The target is the restriction-modification system control element Bcll from Pseudomonadota, possibly just one domain of it. The site is a mostly helical surface, edged by loops, with hydrophobic side chains lying among charged ones. The binder is a 119-residue nanobody, numbered sequentially along the chain rather than by an antibody scheme.

Target sequence: MKEAQSTESIPEIRLRFAQNLRTLRRLKNISQEELAFSAGISRVYLSDVERGNRAVTIDVMGKLAVGLDVDLVVLLDKNPLQHLA

Starting nanobody: EVQLVESGGGLVQPGGSLRLSCAASGFFIVVFGMSWVRQAPGKGLEWVSYITPFGGDTNYADSVKGRFTISRDNSKNTLYLQMNSLRAEDTASYYCARRKGYYSTYDVWGQGTLVTVSS

The predicted pose of the binder on its target:
Amino acid sequence: MKEAQSTESIPEIRLRFAQNLRTLRRLKNISQEELAFSAGISRVYLSDVERGNRAVTIDVMGKLAVGLDVDLVVLLDKNPLQHLA
Amino acid sequence: EVQLVESGGGLVQPGGSLRLSCAASGFFIVVFGMSWVRQAPGKGLEWVSYITPFGGDTNYADSVKGRFTISRDNSKNTLYLQMNSLRAEDTASYYCARRKGYYSTYDVWGQGTLVTVSS
Repeated sequence: MKEAQSTESIPEIRLRFAQNLRTLRRLKNISQEELAFSAGISRVYLSDVERGNRAVTIDVMGKLAVGLDVDLVVLLDKNPLQHLA
Repeated sequence: EVQLVESGGGLVQPGGSLRLSCAASGFFIVVFGMSWVRQAPGKGLEWVSYITPFGGDTNYADSVKGRFTISRDNSKNTLYLQMNSLRAEDTASYYCARRKGYYSTYDVWGQGTLVTVSS
């Protein structure tokens, strides 16, 4: 039994946003560099966001949603890709 | 393989209607912004209509507002253009195209379907 690392300190909503962001970005074949540029943040900052290591503002979340060409509600949805099944 | 295939074009009289379809394969159209773009014989490309990912907000060129309706059926992975009150100047090859991000150009195009409006 191996529990080398824990994410218990990361709020669930932050992890959800991070995971949805990375999943949708990759599904649309958009690089971190592209998305970071469109959102006015550094690629390193975006990498931290996608790992759940940053508490982002609502304004940054909005800029990321615009960069992905989606409504912000999609990035906060428990099952954003449910209509793909 | 990522592909878009248009259908539904043909010959129609002025005032008539047609519905164009654009079947997507290799990706889910719900996650991308989608447009119809047309090219009249001997002319450049003219953007016609756009529908946003997921929610389906729509925009239209002034030349087609009130006459054309863009829509999407995610379960069939198909984009539509309902064209009503057709005019001779609507004669063109109609293409569907995929946009991956807000600042991106269109990266996947269909082969087009010809619409001819003639009396």

All structures and binding changes here are computed predictions, not measurements.

In the starting design, CDR1 lies against target L24, K28 and L84. CDR2 reaches target L24, D69, V70, V74 and H83, while CDR3 stretches from target K28 and E34 to V66 and D69. Each variant is compared with the reference, the best design up to that point. Edits are always to the binder.

A first look at F28L with G33R, both in CDR1: predicted binding improves greatly. Leucine keeps the phenylalanine's contact with target L84. Glycine 33 only grazes target D69, whereas arginine lies against it and forms a salt bridge, and binder V31 gains packing on target K28. The new charge pair is the likeliest cause, although the edits are not tested separately. This variant becomes the reference.

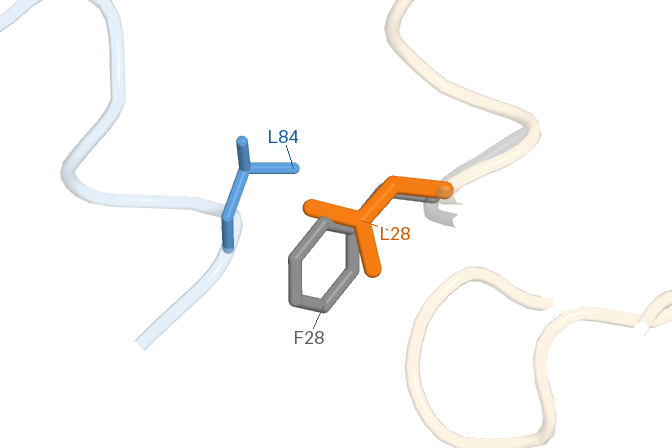
F28L beside target L84, with the old side chain in gray, the new one in orange and target residues in blue. Here and below, any dashes link polar atoms that lie close in one sampled model; the text counts only contacts that most of the models share.

The model suggests that V30I with R33G leaves affinity far lower than before. Isoleucine touches target L84 just as valine does, but glycine gives up the salt bridge to target D69. Binder Y50 picks up a hydrogen bond to that aspartate, apparently a poor substitute for a positive charge.

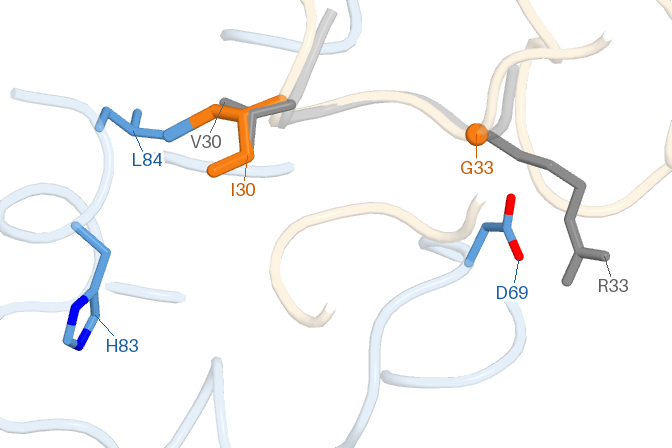
V30I and R33G with target D69, H83 and L84.

For R33G with T52S, the prediction is weaker binding. Position 52 in CDR2 has no steady target contact as either threonine or serine. The arginine's bridge to target D69 disappears again, binder V31 leaves target L27, and binder K100 loses its hydrogen bonds to target K28 and N29. A second decline with R33G strengthens the case for arginine.

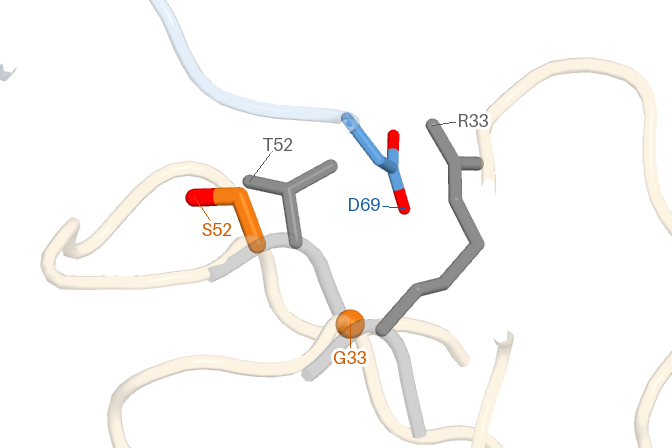
R33G and T52S with target D69.

The predicted effect of V31I with R99K is stronger binding. Isoleucine keeps the valine's packing on target L27 and K28 and its backbone hydrogen bond to K28, and also reaches target L84. That extra hydrophobic contact plausibly outweighs the losses in CDR3, where the shorter lysine drops R99's salt bridge to target D69 and K100 loses its backbone bond to target K28. Both edits enter the reference.

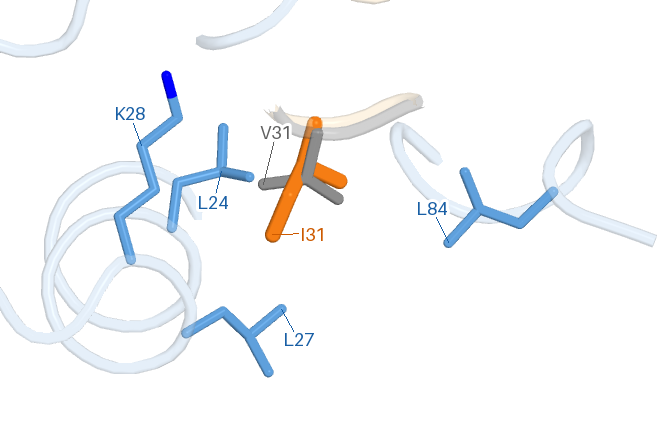
V31I among target L24, L27, K28 and L84.

F32G with K100W seems, in the model, to hurt binding badly. In the reference, binder F32 rests on target K28, while binder K100 packs on target I30, hydrogen-bonds to the backbone of target N29 and pairs with target E34. Glycine removes the ring and tryptophan removes the charge. The variant cannot be placed reliably on the target, and either loss could be responsible.

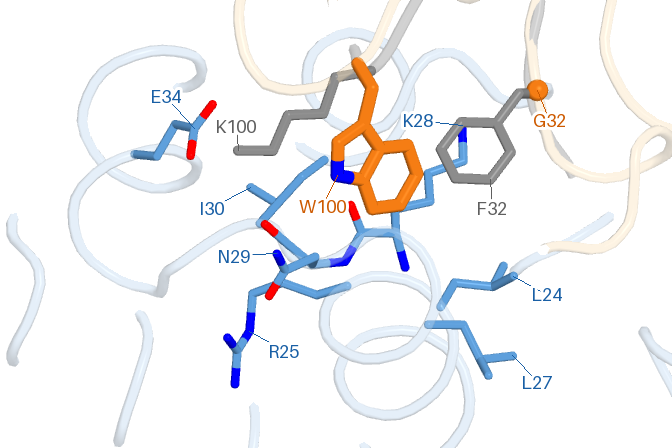
K100W and F32G, overlaid on the reference pose, near target K28, N29, I30 and E34.

Modelling suggests that I31T with Y103K leaves affinity much lower. Threonine retains the backbone bond to target K28, but this smaller, polar side chain loses the packing on target L27, K28 and L84. In CDR3, lysine finds no steady partner where tyrosine covers target S38 and V66. Both edits give up packing, so their shares are uncertain.

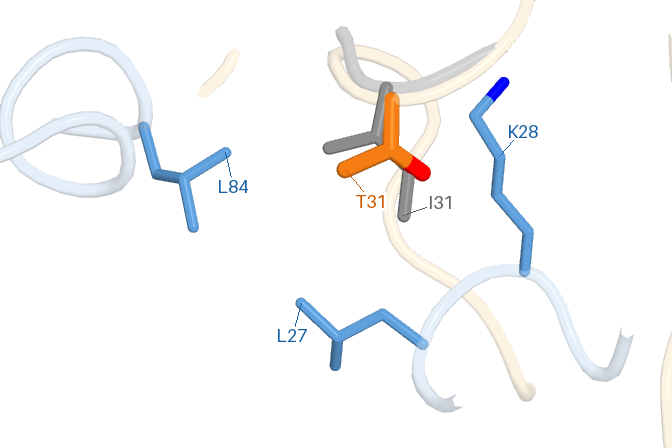
I31T with target L27, K28 and L84.

F54L with Y102F is predicted to reduce binding. In CDR2, binder F54 sits against target L24, V70 and V74; leucine keeps V74 and touches H83 but leaves the others. Phenylalanine at 102 preserves the tyrosine's contacts with target V66 and D69, though binder Y103 comes off target S38. Thinner coverage of the hydrophobic patch by residue 54 is a reasonable explanation.

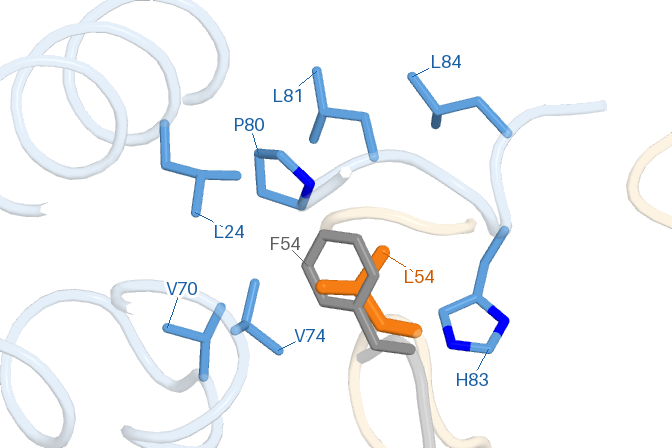
F54L near target L24, V70, V74 and H83.

The expected effect of F32M with G101R is much weaker binding. Methionine replaces the ring on target K28, and a long, charged arginine replaces a CDR3 glycine that just brushes target G67 and D69. No dependable pose emerges, so lost aromatic packing and crowding at 101 both remain possible.

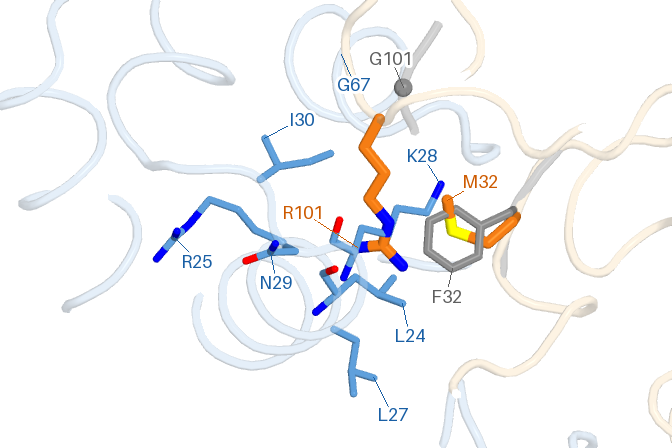
F32M and G101R, overlaid on the reference pose, near target K28, I30 and G67.

On a quick reading, L28F with I31E does great harm to predicted binding. The model settles on no clear pose. Phenylalanine 28 is accommodated against target L84 in the starting design, so suspicion falls on the glutamate, which would put a charge where isoleucine packs against target L27, K28 and L84.

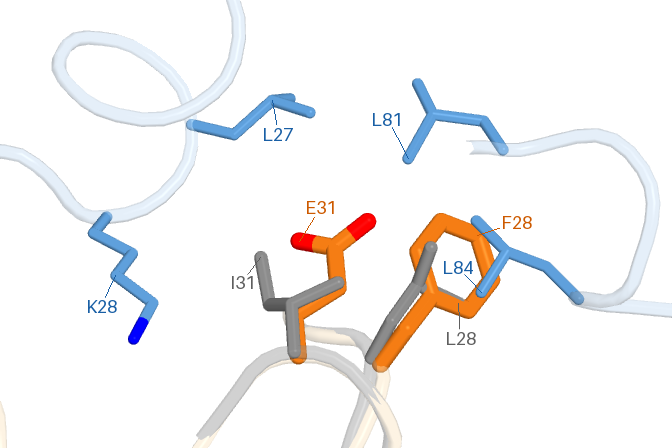
I31E and L28F, overlaid on the reference pose, near target L27, K28, L81 and L84.

The model puts affinity lower with I31L and S104R. Leucine keeps target L84 and the backbone bond to target K28 but loses packing on L27 and K28, suggesting that shape matters here as well as hydrophobicity. Arginine 104 only skims target E34, like the serine it replaces. Binder K100 also loses its bridge to E34, and binder Y103 its contact with target S38.

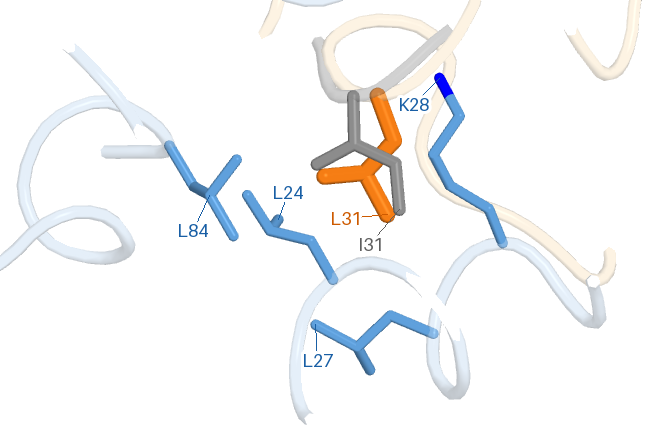
I31L with target L24, L27, K28 and L84.

F54T with Y103D comes out as a large loss in predicted binding. Threonine holds only target V74 from the phenylalanine's patch, leaving L24 and V70. Aspartate trades the tyrosine's packing on target S38 and V66 for a hydrogen bond to S38. Binder D57 moves away from the like-charged target D71, but these polar changes apparently cannot make up for the missing rings.

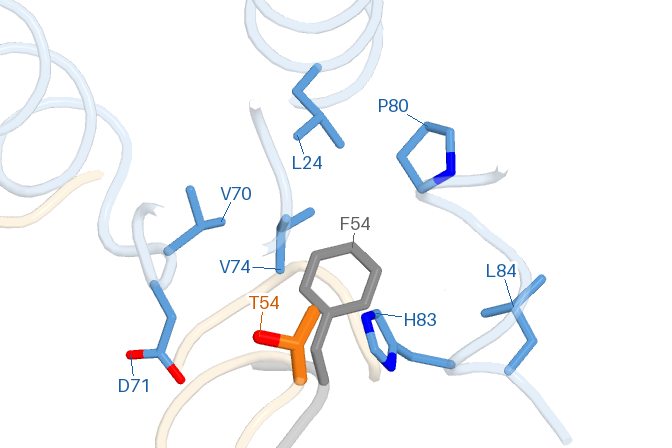
F54T near target L24, V70, D71 and V74.

The computed effect of L28P with Y102G is tighter binding. Proline keeps the leucine's contact with target L84. Glycine gives up the tyrosine's packing on target V66 and D69, and instead hydrogen-bonds backbone to backbone with V66 and G67, while binder Y103 gains contact with G67. Removing the side chain probably lets CDR3 settle closer, though proline may also contribute. The reference takes on both edits.

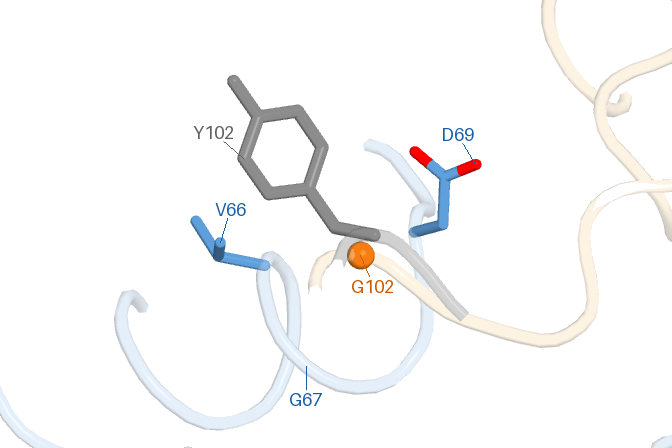
Y102G with target V66, G67 and D69.

At a glance, Y103R with S104D leaves predicted binding about the same. Arginine packs on target F37 in place of the tyrosine's S38, V66 and G67, and binder G102 loses its bond to target V66. Neither residue at 104 has a steady contact. The F37 contact may compensate, which would make tyrosine replaceable. The reference is unchanged.

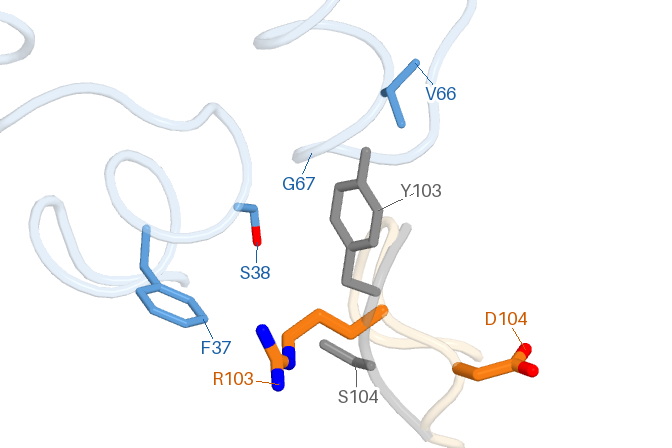
Y103R and S104D with target F37, S38, V66 and G67.

The model suggests that I31Q with K100L sharply lowers affinity. Glutamine brings a polar group to where isoleucine now meets target L24, L27, K28 and L84. Leucine cannot reproduce the lysine's salt bridge to target E34. With no trustworthy pose, the effects cannot be separated.

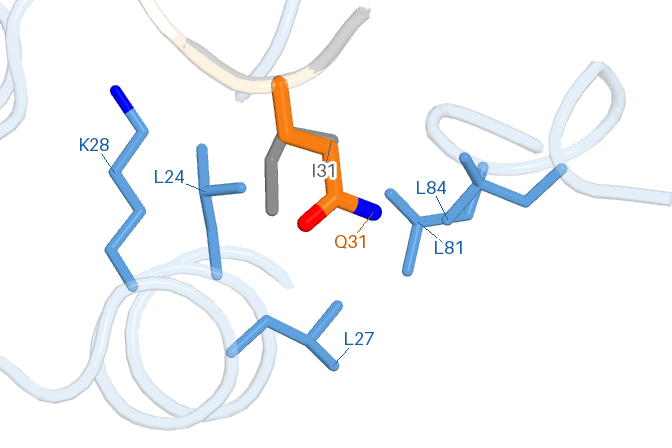
I31Q, overlaid on the reference pose, near target L24, L27, K28 and L84.

For F54L with G102Y, the prediction is far weaker binding. The edits remove the ring lying on target L24, V70, V74 and L81 and restore bulk where glycine bonds to the target backbone at V66 and G67. The pose becomes uncertain. Earlier designs dock with either residue, so neither looks prohibitive alone.

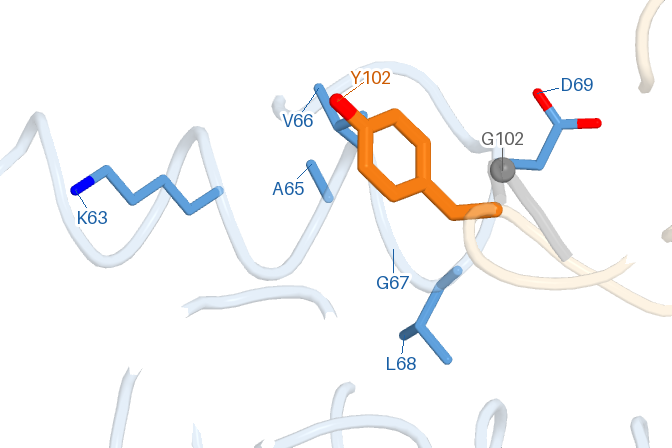
G102Y, overlaid on the reference pose, near target V66, G67, L68 and D69.

The expected result of F54M with G102V is a steep fall in binding. Methionine, like leucine earlier, touches target V74 and H83 and misses the rest of the ring's patch. Valine packs on target V66 but forfeits the glycine's backbone bonds. Binder P53 shifts from target V70 to D69, and binder Y103 leaves target G67, suggesting that both loops sit less well.

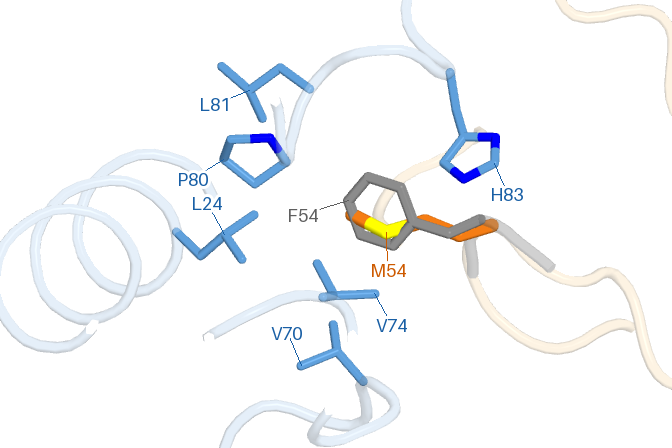
F54M near target L24, V70, V74, L81 and H83.

R33G with G101S looks very damaging to predicted binding. The arginine's bridge to target D69 goes, and binder K99 forms one instead. Serine hydrogen-bonds to target K28 and packs on target L68, where glycine makes only glancing contact, but neighboring binder K100 loses target N29, I30 and E34. The new contacts seem not to repay those lost.

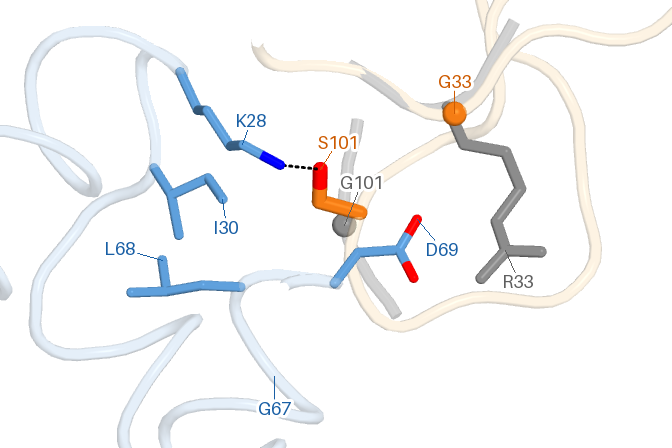
G101S and R33G with target K28, I30, G67, L68 and D69.

The model suggests that V30F with I31E leaves affinity far below that of the reference. A bulky ring replaces the valine on target L84, and a charge again replaces the isoleucine among the target's leucines. No convincing pose results. Glutamate is the recurring suspect, though V30F may add to the damage.

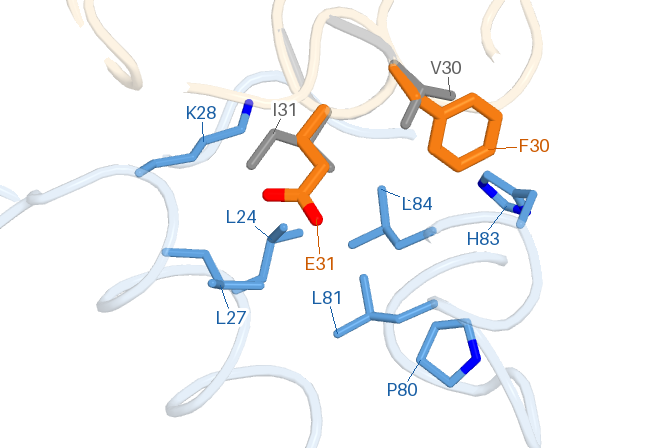
I31E and V30F, overlaid on the reference pose, near target L24, L27, K28 and L84.

The best design overall is the reference established by L28P with Y102G. Relative to the start it carries F28P, V31I, G33R, R99K and Y102G, and it is predicted to bind far better, with a confidently modelled interface.

Final nanobody: EVQLVESGGGLVQPGGSLRLSCAASGFPIVIFRMSWVRQAPGKGLEWVSYITPFGGDTNYADSVKGRFTISRDNSKNTLYLQMNSLRAEDTASYYCARKKGGYSTYDVWGQGTLVTVSS

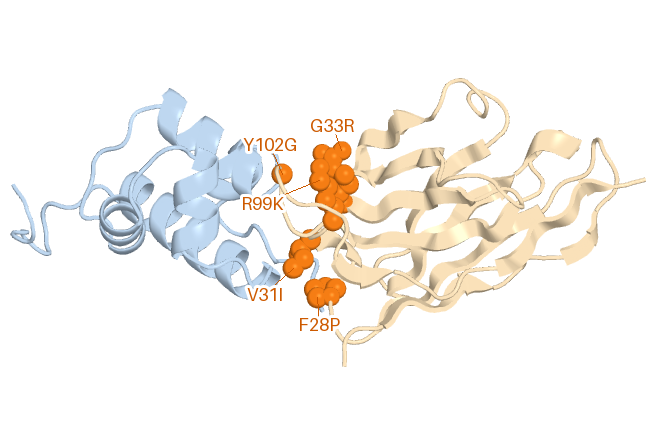
The final complex, with the target in pale blue, the binder in pale orange and side chains that differ from the start as orange spheres.

For this target, the predictions favor hydrophobic packing flanked by positive charges, with the caveat that every edit is tested in a pair. Binder position 31 does best as isoleucine, against target L24, L27, K28 and L84, and position 54 as phenylalanine, on target L24, V70, V74 and L81. Binder P28 and V30 cover target L84, and F32 rests on target K28. The target's acids are best met by arginine at binder 33 for D69 and lysine at binder 100 for E34. Glycine is favored at 101 and at 102, where the binder backbone bonds to target V66 and G67. Binder positions 99, 103 and 104 appear more tolerant.

The predictions argue against polar or charged residues at binder 31, giving up the rings at 32 or 54, removing the charges at 33 or 100, and adding side chains where the CDR3 glycines approach the target.